Researcher: The target is a 3-keto-5-aminohexanoate cleavage protein from Fulvivirga: MALHIQAALNGSRSKSDHTNVPVTIQELTQDAAEVVKAGAGSIHLHPRDTLGKETLHPEIVAETLLKLRTKVKVPIGISTGEWIEGPKTPDMIRNWTVLPDFASVNIHEENAVEIISLLRNKGIGVEAGVWTLESAHKLIKMGITDSLRVLIEPMESRVVEAIDNARSIWAELKKNKISTPLLLHGQNETTWKVLTFARAMGLSSRMGFEDTLWLPGGKQAGSNRELVEAALDQVAFLGGDPKF

The starting binder is a nanobody: QVQLVESGGGLVQAGDSLRLSCAASGRTSRIYTMAWFRQAPGKEREFVAAILWKPGITYYADSVRGRFTISKDNAKNTVNLRMNSLKSEDTAIYYCAAAGRYLVNYIERPERYDYWGQGTQVTVSS

Backbone model:
């Protein structure tokens, strides 16, 4: 599996966070094209309804994916976070007609096993989101071996704590011989240091407005493309070529 | 809707410990982040501590790190704040807050919290 940078276009952010956060299908499509041109290997996004609210509604997911696919060829994934549709999440997924290439599932969520089963039954790649060592243990106990990726996602706000958590998760996965490709990313103030750590560990990583509004030097980023370009430059500075 | 009720405030002396509790009721399945904020007279509401409900990850303001501990009780839908080594500058109204999503990037931003309690007074005398 080739190492790459995934572009995380919007997450749960709004225009009040940054005027250039992509919310509409048109904005998401434009940012997807720009980050792929910059060198992103895959896309992660959160679909939005006409009021800008996160949604997994089948018609909106379909329209979003169809529009993006007119402009990009890389794999496209979406989040299934429990806060988006709550108990309706399984029914939304069951009714999807245009499918993402992959979807992320937070392992700590109570519905994780059910959502993973639904995604697998539809042939959708699973990104298993692991925020804690306890979630790593849960993932291992589930016995799932055919996930597309495991996401190591430390949520600590301090760099040392985030790297310590990421190292603990990584070690537990390796101890239990998890051969699934790994992607490691931080967020907010840990974003750029965790990217550097991911590169040093030989792991894929992620960058975009979902995780940070700021370039490595502290200047506000103008776009997802600028963030992805900065991530690829930082990886290349460490002596790596992000393309394989 | 979610309702939050704080308890445990009071008057204590510097160096003492105090435990605040916040009970959540209503649509508690929609709670993903719970936090404590505080407001001293004439000051803005400031972040104290937070917990991401299901994964249990905790956050602390620098001014309280090492002295305060946030914890949860899933069975009672409560979050607690154990405050040790209290100082006069900890005197404030303490508010419990909750959000319908994981706030990670915005954990310290009071405007991102959807539900608020009415507050409980903590007074630390020297």
């Amino acid at each position: 599996m080739a190492l790459h940078i995934q572009a995380a276009l919007n997450g749960s952010r709004s225009k009040s966070d940054h005027t250039n956060v992509p919310v509409t299908i048109q904005e998401l499509t434009q940012d997807a094209a720009e980050v792929v041109k910059a060198g992103a290997g895959s896309i992660h996004l959160h679909p939005r309804d006409t009021l800008g609210k996160e949604t997994l509604h089948p018609e909106i997911v379909a329209e979003t994916l169809l529009k993006l696919r007119t402009k990009v060829k890389v794999p496209i994934g979406i989040s299934t976070g429990e806060w988006i549709e709550g108990p309706k999440t399984p029914d939304m997924i069951r009714n999807w007609t245009v499918l993402p290439d992959f979807a992320s599932v937070n392992i700590h969520e109570e519905n994780a096993v059910e959502i993973i089963s639904l995604l697998r039954n539809k042939g959708i790649g699973v990104e298993a989101g692991v925020w804690t060592l306890e979630s790593a243990h849960k993932l291992i106990k589930m016995g799932i071996t055919d996930s597309l990726r495991v996401l190591i996602e430390p949520m600590e706000s301090r760099v040392v704590e985030a790297i310590d958590n990421a190292r603990s998760i990584w070690a537990e996965l390796k101890k239990n011989k998890i051969s699934t490709p790994l992607l490691l990313h931080g967020q907010n103030e840990t974003t750029w240091k965790v990217l550097t750590f991911a590169r040093a560990m030989g792991l894929s990583s992620r960058m975009g407005f979902e995780d940070t509004l700021w370039l490595p030097g502290g200047k506000q980023a103008g776009s997802n493309r600028e963030l992805v370009e900065a991530a690829l430059d930082q990886v290349a500075f460490l002596g790596g070529d992000p393309k394989f | 809707q979610v309702q939050l009720v704080e308890s445990g405030g009071g008057l204590v002396q510097a160096g003492d410990s105090l435990r605040l509790s916040c009970a959540a009721s209503g649509r508690t399945s929609r709670i993903y982040t719970m936090a404590w904020f505080r407001q001293a007279p004439g000051k803005e509401r400031e972040f104290v501590a937070a917990i991401l409900w299901k994964p249990g990850i905790t956050y602390y303001a620098d001014s309280v790190r090492g002295r305060f501990t946030i914890s949860k009780d899933n069975a009672k839908n409560t979050v607690n704040l154990r405050m040790n080594s209290l100082k006069s500058e900890d005197t404030a109204i303490y508010y419990c807050a909750a959000a319908g999503r994981y706030l990670v990037n915005y954990i310290e931003r009071p405007e991102r919290y959807d539900y608020w309690g009415q507050g409980t007074q903590v007074t630390v005398s020297s």

Where do they meet?

Modeller: Mostly on target loops. Numbering each chain sequentially, the binder's CDR2 lies against target Trp131 and Met155, CDR1 touches helical Trp83, and CDR3 reaches Asp17, Trp83, His108 and Asn188. The framework forms salt bridges with target Arg158 and Glu161. All structures and outcomes here are computed predictions, not measurements.

Researcher: What does R101D do in the binder's CDR3?

Modeller: It scores above the starting design and becomes the baseline. Aspartate still rests against target Trp83 but lacks arginine's hydrogen bond to the backbone of target Ser12. That bond seems dispensable, though the contacts don't explain the gain.

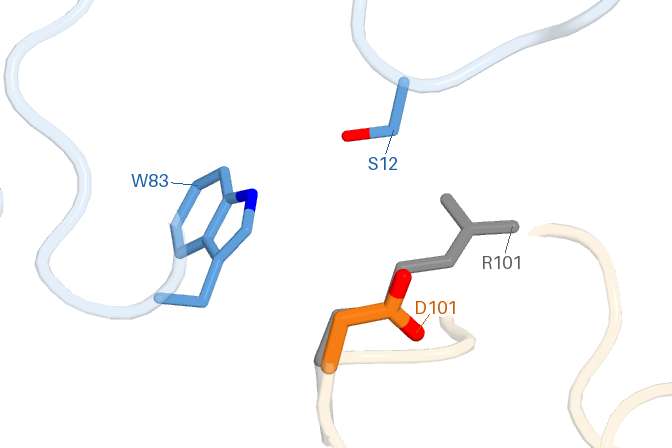
R101D beside target Ser12 and Trp83, with the old side chain gray, the new one orange and target residues blue. Only one of the repeated predictions is pictured each time, with dashes for its possible hydrogen bonds; a bond that most other predictions lack is treated as absent in the text.

Researcher: And Y59D in CDR2 with Y106N in CDR3?

Modeller: The pair scores far below the baseline. Binder Tyr59 lies along target Met155, Glu156 and Ser157, hydrogen bonding to the Met155 backbone, while binder Tyr106 hydrogen bonds to target Arg13 and Asp17. The shorter replacements may not reach, but the mutant has no reliable predicted placement to inspect.

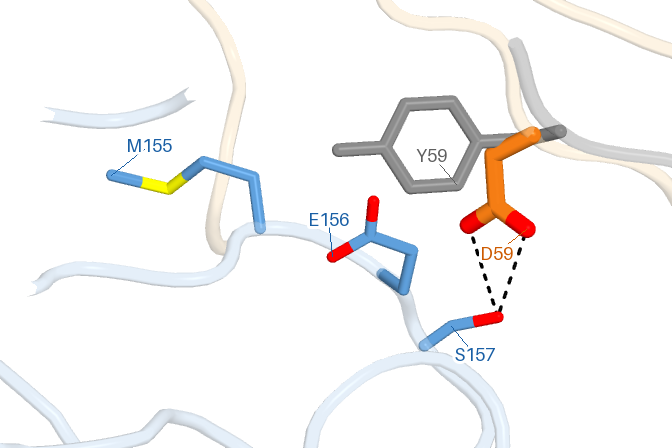
Y59D with target Met155, Glu156 and Ser157.

Researcher: What about Y32K in CDR1, with Y59F and Y106A?

Modeller: Far below the baseline too, with the binding mode uncertain. Lysine replaces a ring that leans on target Trp83, phenylalanine lacks the hydroxyl for bonding to target Met155, and alanine's methyl cannot hydrogen bond. Any of these could contribute.

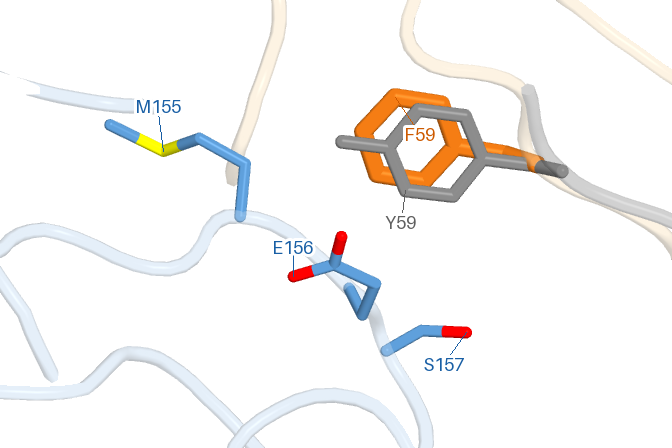
Y59F with target Met155, Glu156 and Ser157.

Researcher: How do P55H, Y59R and Y106I fare?

Modeller: They score far below the baseline, again without a dependable pose. Besides both tyrosines, the binder gives up CDR2's Pro55, which nestles against target His108 and Trp131 and may stiffen its loop. These effects can't be separated.

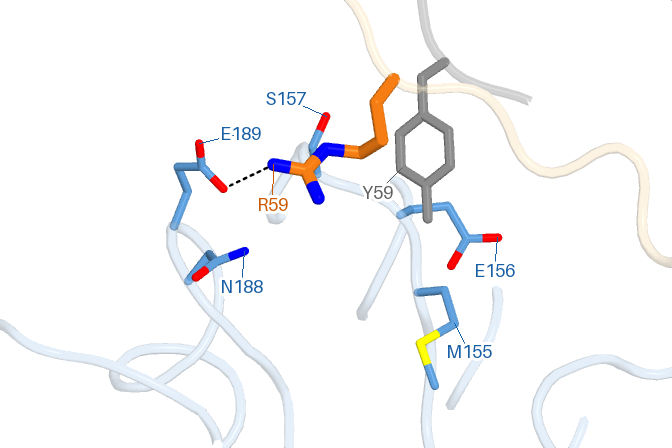
Y59R with target Met155, Glu156, Ser157, Asn188 and Glu189.

Researcher: Take K54S in CDR2 with R112K in CDR3.

Modeller: This step scores above the baseline, and both mutations carry forward. Serine gives up a salt bridge to target Glu82 and only grazes target His108, while lysine preserves the bridge to target Asp17. Binder Pro55 now meets target Thr132, and binder Tyr102 gains a hydrogen bond to target Glu109. Those additions may outweigh the lost bridge and binder Asp101's new proximity to the similarly charged target Glu54.

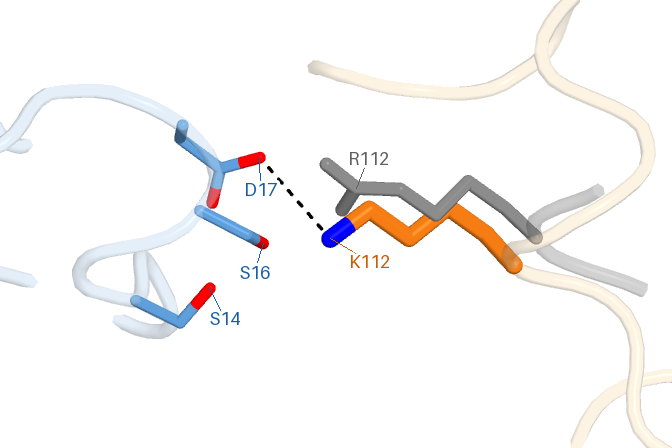
R112K with target Ser14, Ser16 and Asp17.

Researcher: What happens with S54N, Y59Q and, in CDR3, G100V?

Modeller: The design falls far below the baseline. Asparagine gains hydrogen bonding to target His108, but glutamine keeps only target Ser157, losing Met155, and valine finds no lasting partner where glycine brushed target Trp83. Binder Leu52 leaves target Trp131, and binder Tyr102 trades its bond to target His108 for one to Glu82. The new bonds seemingly cannot offset the lost packing.

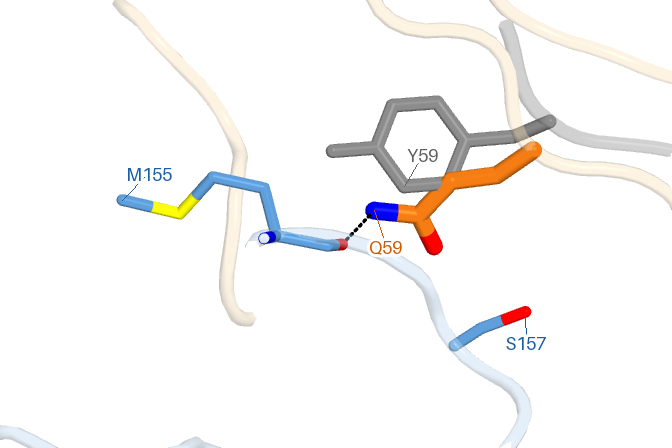
Y59Q with target Met155 and Ser157.

Researcher: And Y59E with N105Y in CDR3?

Modeller: These land far below the baseline, and no trustworthy arrangement emerges. Binder Asn105 fits against target Arg13 and Asn188, hydrogen bonding to Asn188 and the backbone of Glu210. Tyrosine may be too bulky there, but losing binder Tyr59 could equally be responsible.

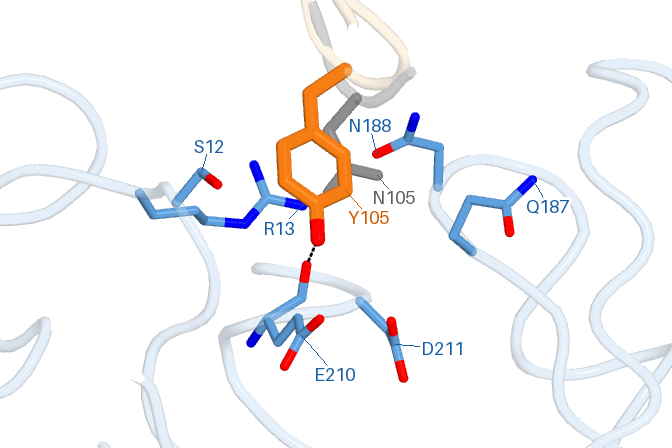
N105Y with target Ser12, Arg13, Gln187, Asn188, Glu210 and Asp211.

Researcher: How about L52F in CDR2 with K112R?

Modeller: They score level with the baseline, which stays. Phenylalanine keeps leucine's contact with target Trp131 and adds Met155, without net benefit. Arginine pairs with target Asp17 as lysine does, suggesting that either positive side chain serves.

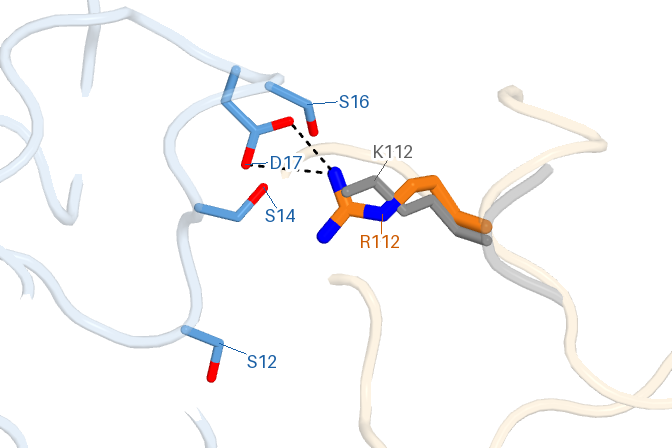
K112R with target Ser12, Ser14, Ser16 and Asp17.

Researcher: What does Y102Q do by itself in CDR3?

Modeller: It scores below the baseline. Glutamine still touches target Trp83 and Trp131 but loses tyrosine's hydrogen bonds to target His108 and Glu109. Tyrosine probably suits this spot because it offers the tryptophans a broad ring while extending a hydroxyl to polar partners.

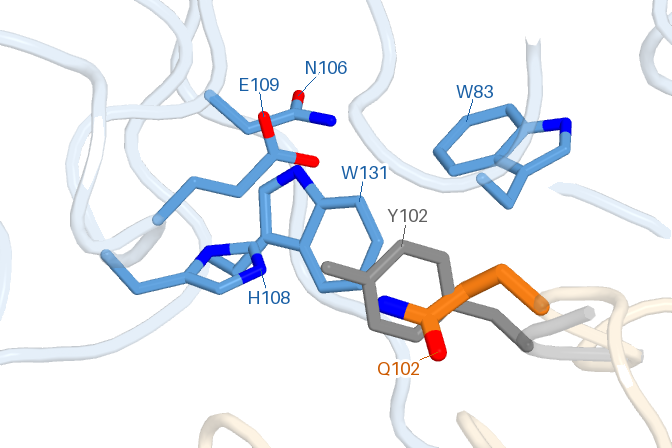
Y102Q with target Trp83, Asn106, His108, Glu109 and Trp131.

Researcher: And S54Q alone?

Modeller: That scores about even with the baseline, so serine stays. Both side chains merely skim target His108, and glutamine's extra length appears to add nothing.

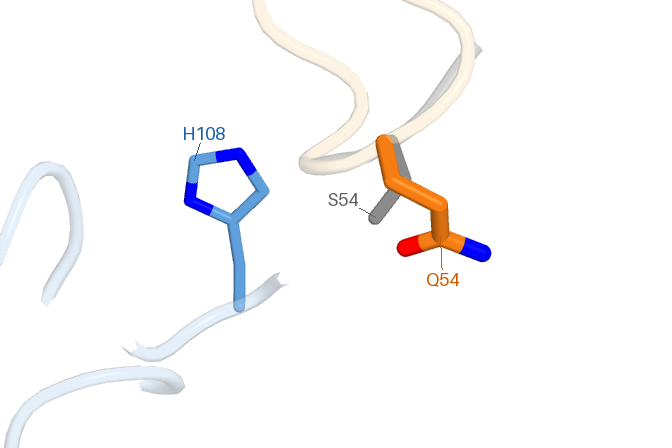
S54Q with target His108.

Researcher: What of Y59F, Y102I and Y106W?

Modeller: Together they score far below the baseline. Phenylalanine loses the backbone bond to target Met155 and hardly touches it. Isoleucine keeps target Trp83 but loses Trp131, His108 and Glu109. Tryptophan still covers target Arg13 and Asp17, bonding only to Asp17. The contacts point toward the first two mutations, without isolating either.

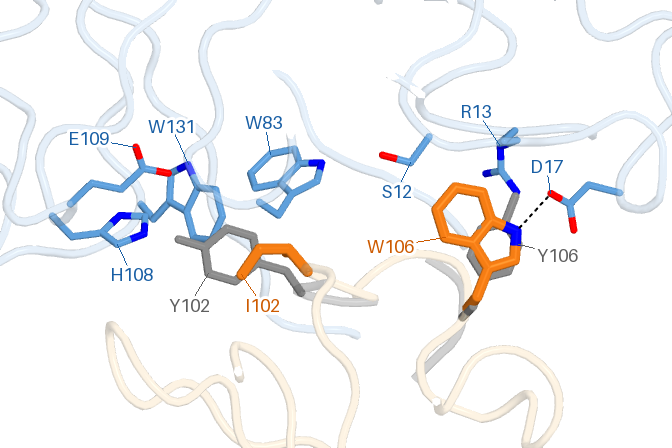
Y106W and Y102I with target Ser12, Arg13, Asp17, Trp83, His108, Glu109 and Trp131.

Researcher: How do Y32F, D101R and Y106D turn out?

Modeller: They score above the baseline, and all three are kept. Phenylalanine packs against target Glu82 and Trp83, without tyrosine's hydrogen bond to Glu82. The restored arginine meets target Ser12 and Trp83 and removes a likely repulsion from target Glu54. Binder Ser54 gains a backbone hydrogen bond to target His108. Aspartate, however, loses tyrosine's bonds and sits near the negative target Asp17, so it may simply be tolerated. Binder Tyr106 is evidently replaceable, which casts more suspicion on the earlier Tyr59 mutations.

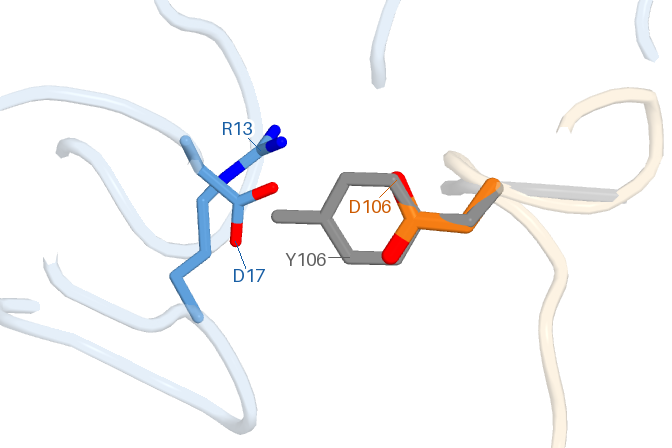
Y106D with target Arg13 and Asp17.

Researcher: What about R101Y with N105S?

Modeller: That combination drops far below the baseline. Tyrosine retains arginine's contacts with target Ser12 and Trp83. Serine makes a backbone hydrogen bond to target Asn188, but loses asparagine's packing against Gln187 and Asn188 and its bond to the Glu210 backbone. Binder Tyr102 also lets go of target Glu109. These losses may outweigh a new salt bridge between binder Asp106 and target Arg13.

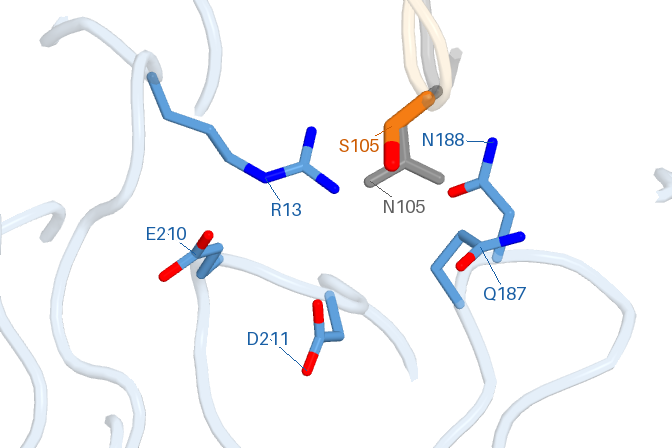
N105S with target Arg13, Gln187, Asn188, Glu210 and Asp211.

Researcher: And L52D with S54L?

Modeller: They score far below the baseline. Aspartate, a poor partner for an aromatic face, scarcely reaches target Trp131. Leucine only brushes target His108 and Glu110, and serine's backbone bond is gone. Binder Tyr59 loses its bond to target Met155 and its contact with Ser157, suggesting that CDR2 shifts more widely.

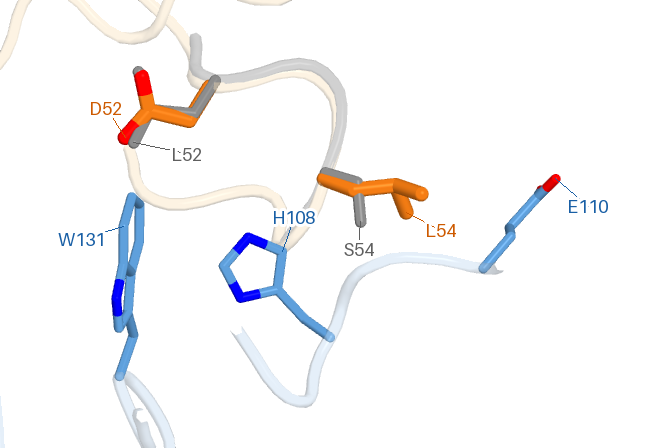
S54L and L52D with target His108, Glu110 and Trp131.

Researcher: Which design is best overall?

Modeller: The one carrying Y32F, K54S, Y106D and R112K, with binder Arg101 restored. It scores far above the start, with a confidently predicted interface: QVQLVESGGGLVQAGDSLRLSCAASGRTSRIFTMAWFRQAPGKEREFVAAILWSPGITYYADSVRGRFTISKDNAKNTVNLRMNSLKSEDTAIYYCAAAGRYLVNDIERPEKYDYWGQGTQVTVSS

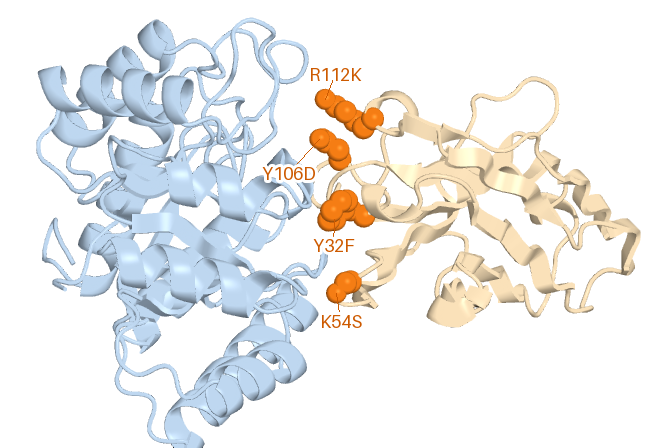
The whole final complex, with the target pale blue, the binder pale orange and side chains that differ from the start as orange spheres.

Researcher: What does this target want from a binder?

Modeller: The predictions favor nonpolar cover for target Trp83, Trp131 and Met155, from binder Phe32, Leu52, Pro55, Ile57 and Val104, together with well-placed hydrogen bonds. Binder Tyr102 has the most direct support, joining the tryptophans to target His108 and Glu109. Binder Tyr59 and Asn105, which bond to the target's backbone, also look worth keeping: every design replacing either scores far below its baseline, though always with other mutations present.

They also favor a positive side chain at binder position 112, which joins Arg109 in pairing with target Asp17. The framework bridges from binder Asp62 and Arg65 to target Arg158 and Glu161 remain, but are untested. Serine or glutamine suits binder position 54, and positions 101 and 106 allow some variation. The predictions argue against stripping the ring or hydroxyl from binder Tyr59 or Tyr102 and, more tentatively, against resizing binder Asn105 or putting a charge at position 52 beside target Trp131.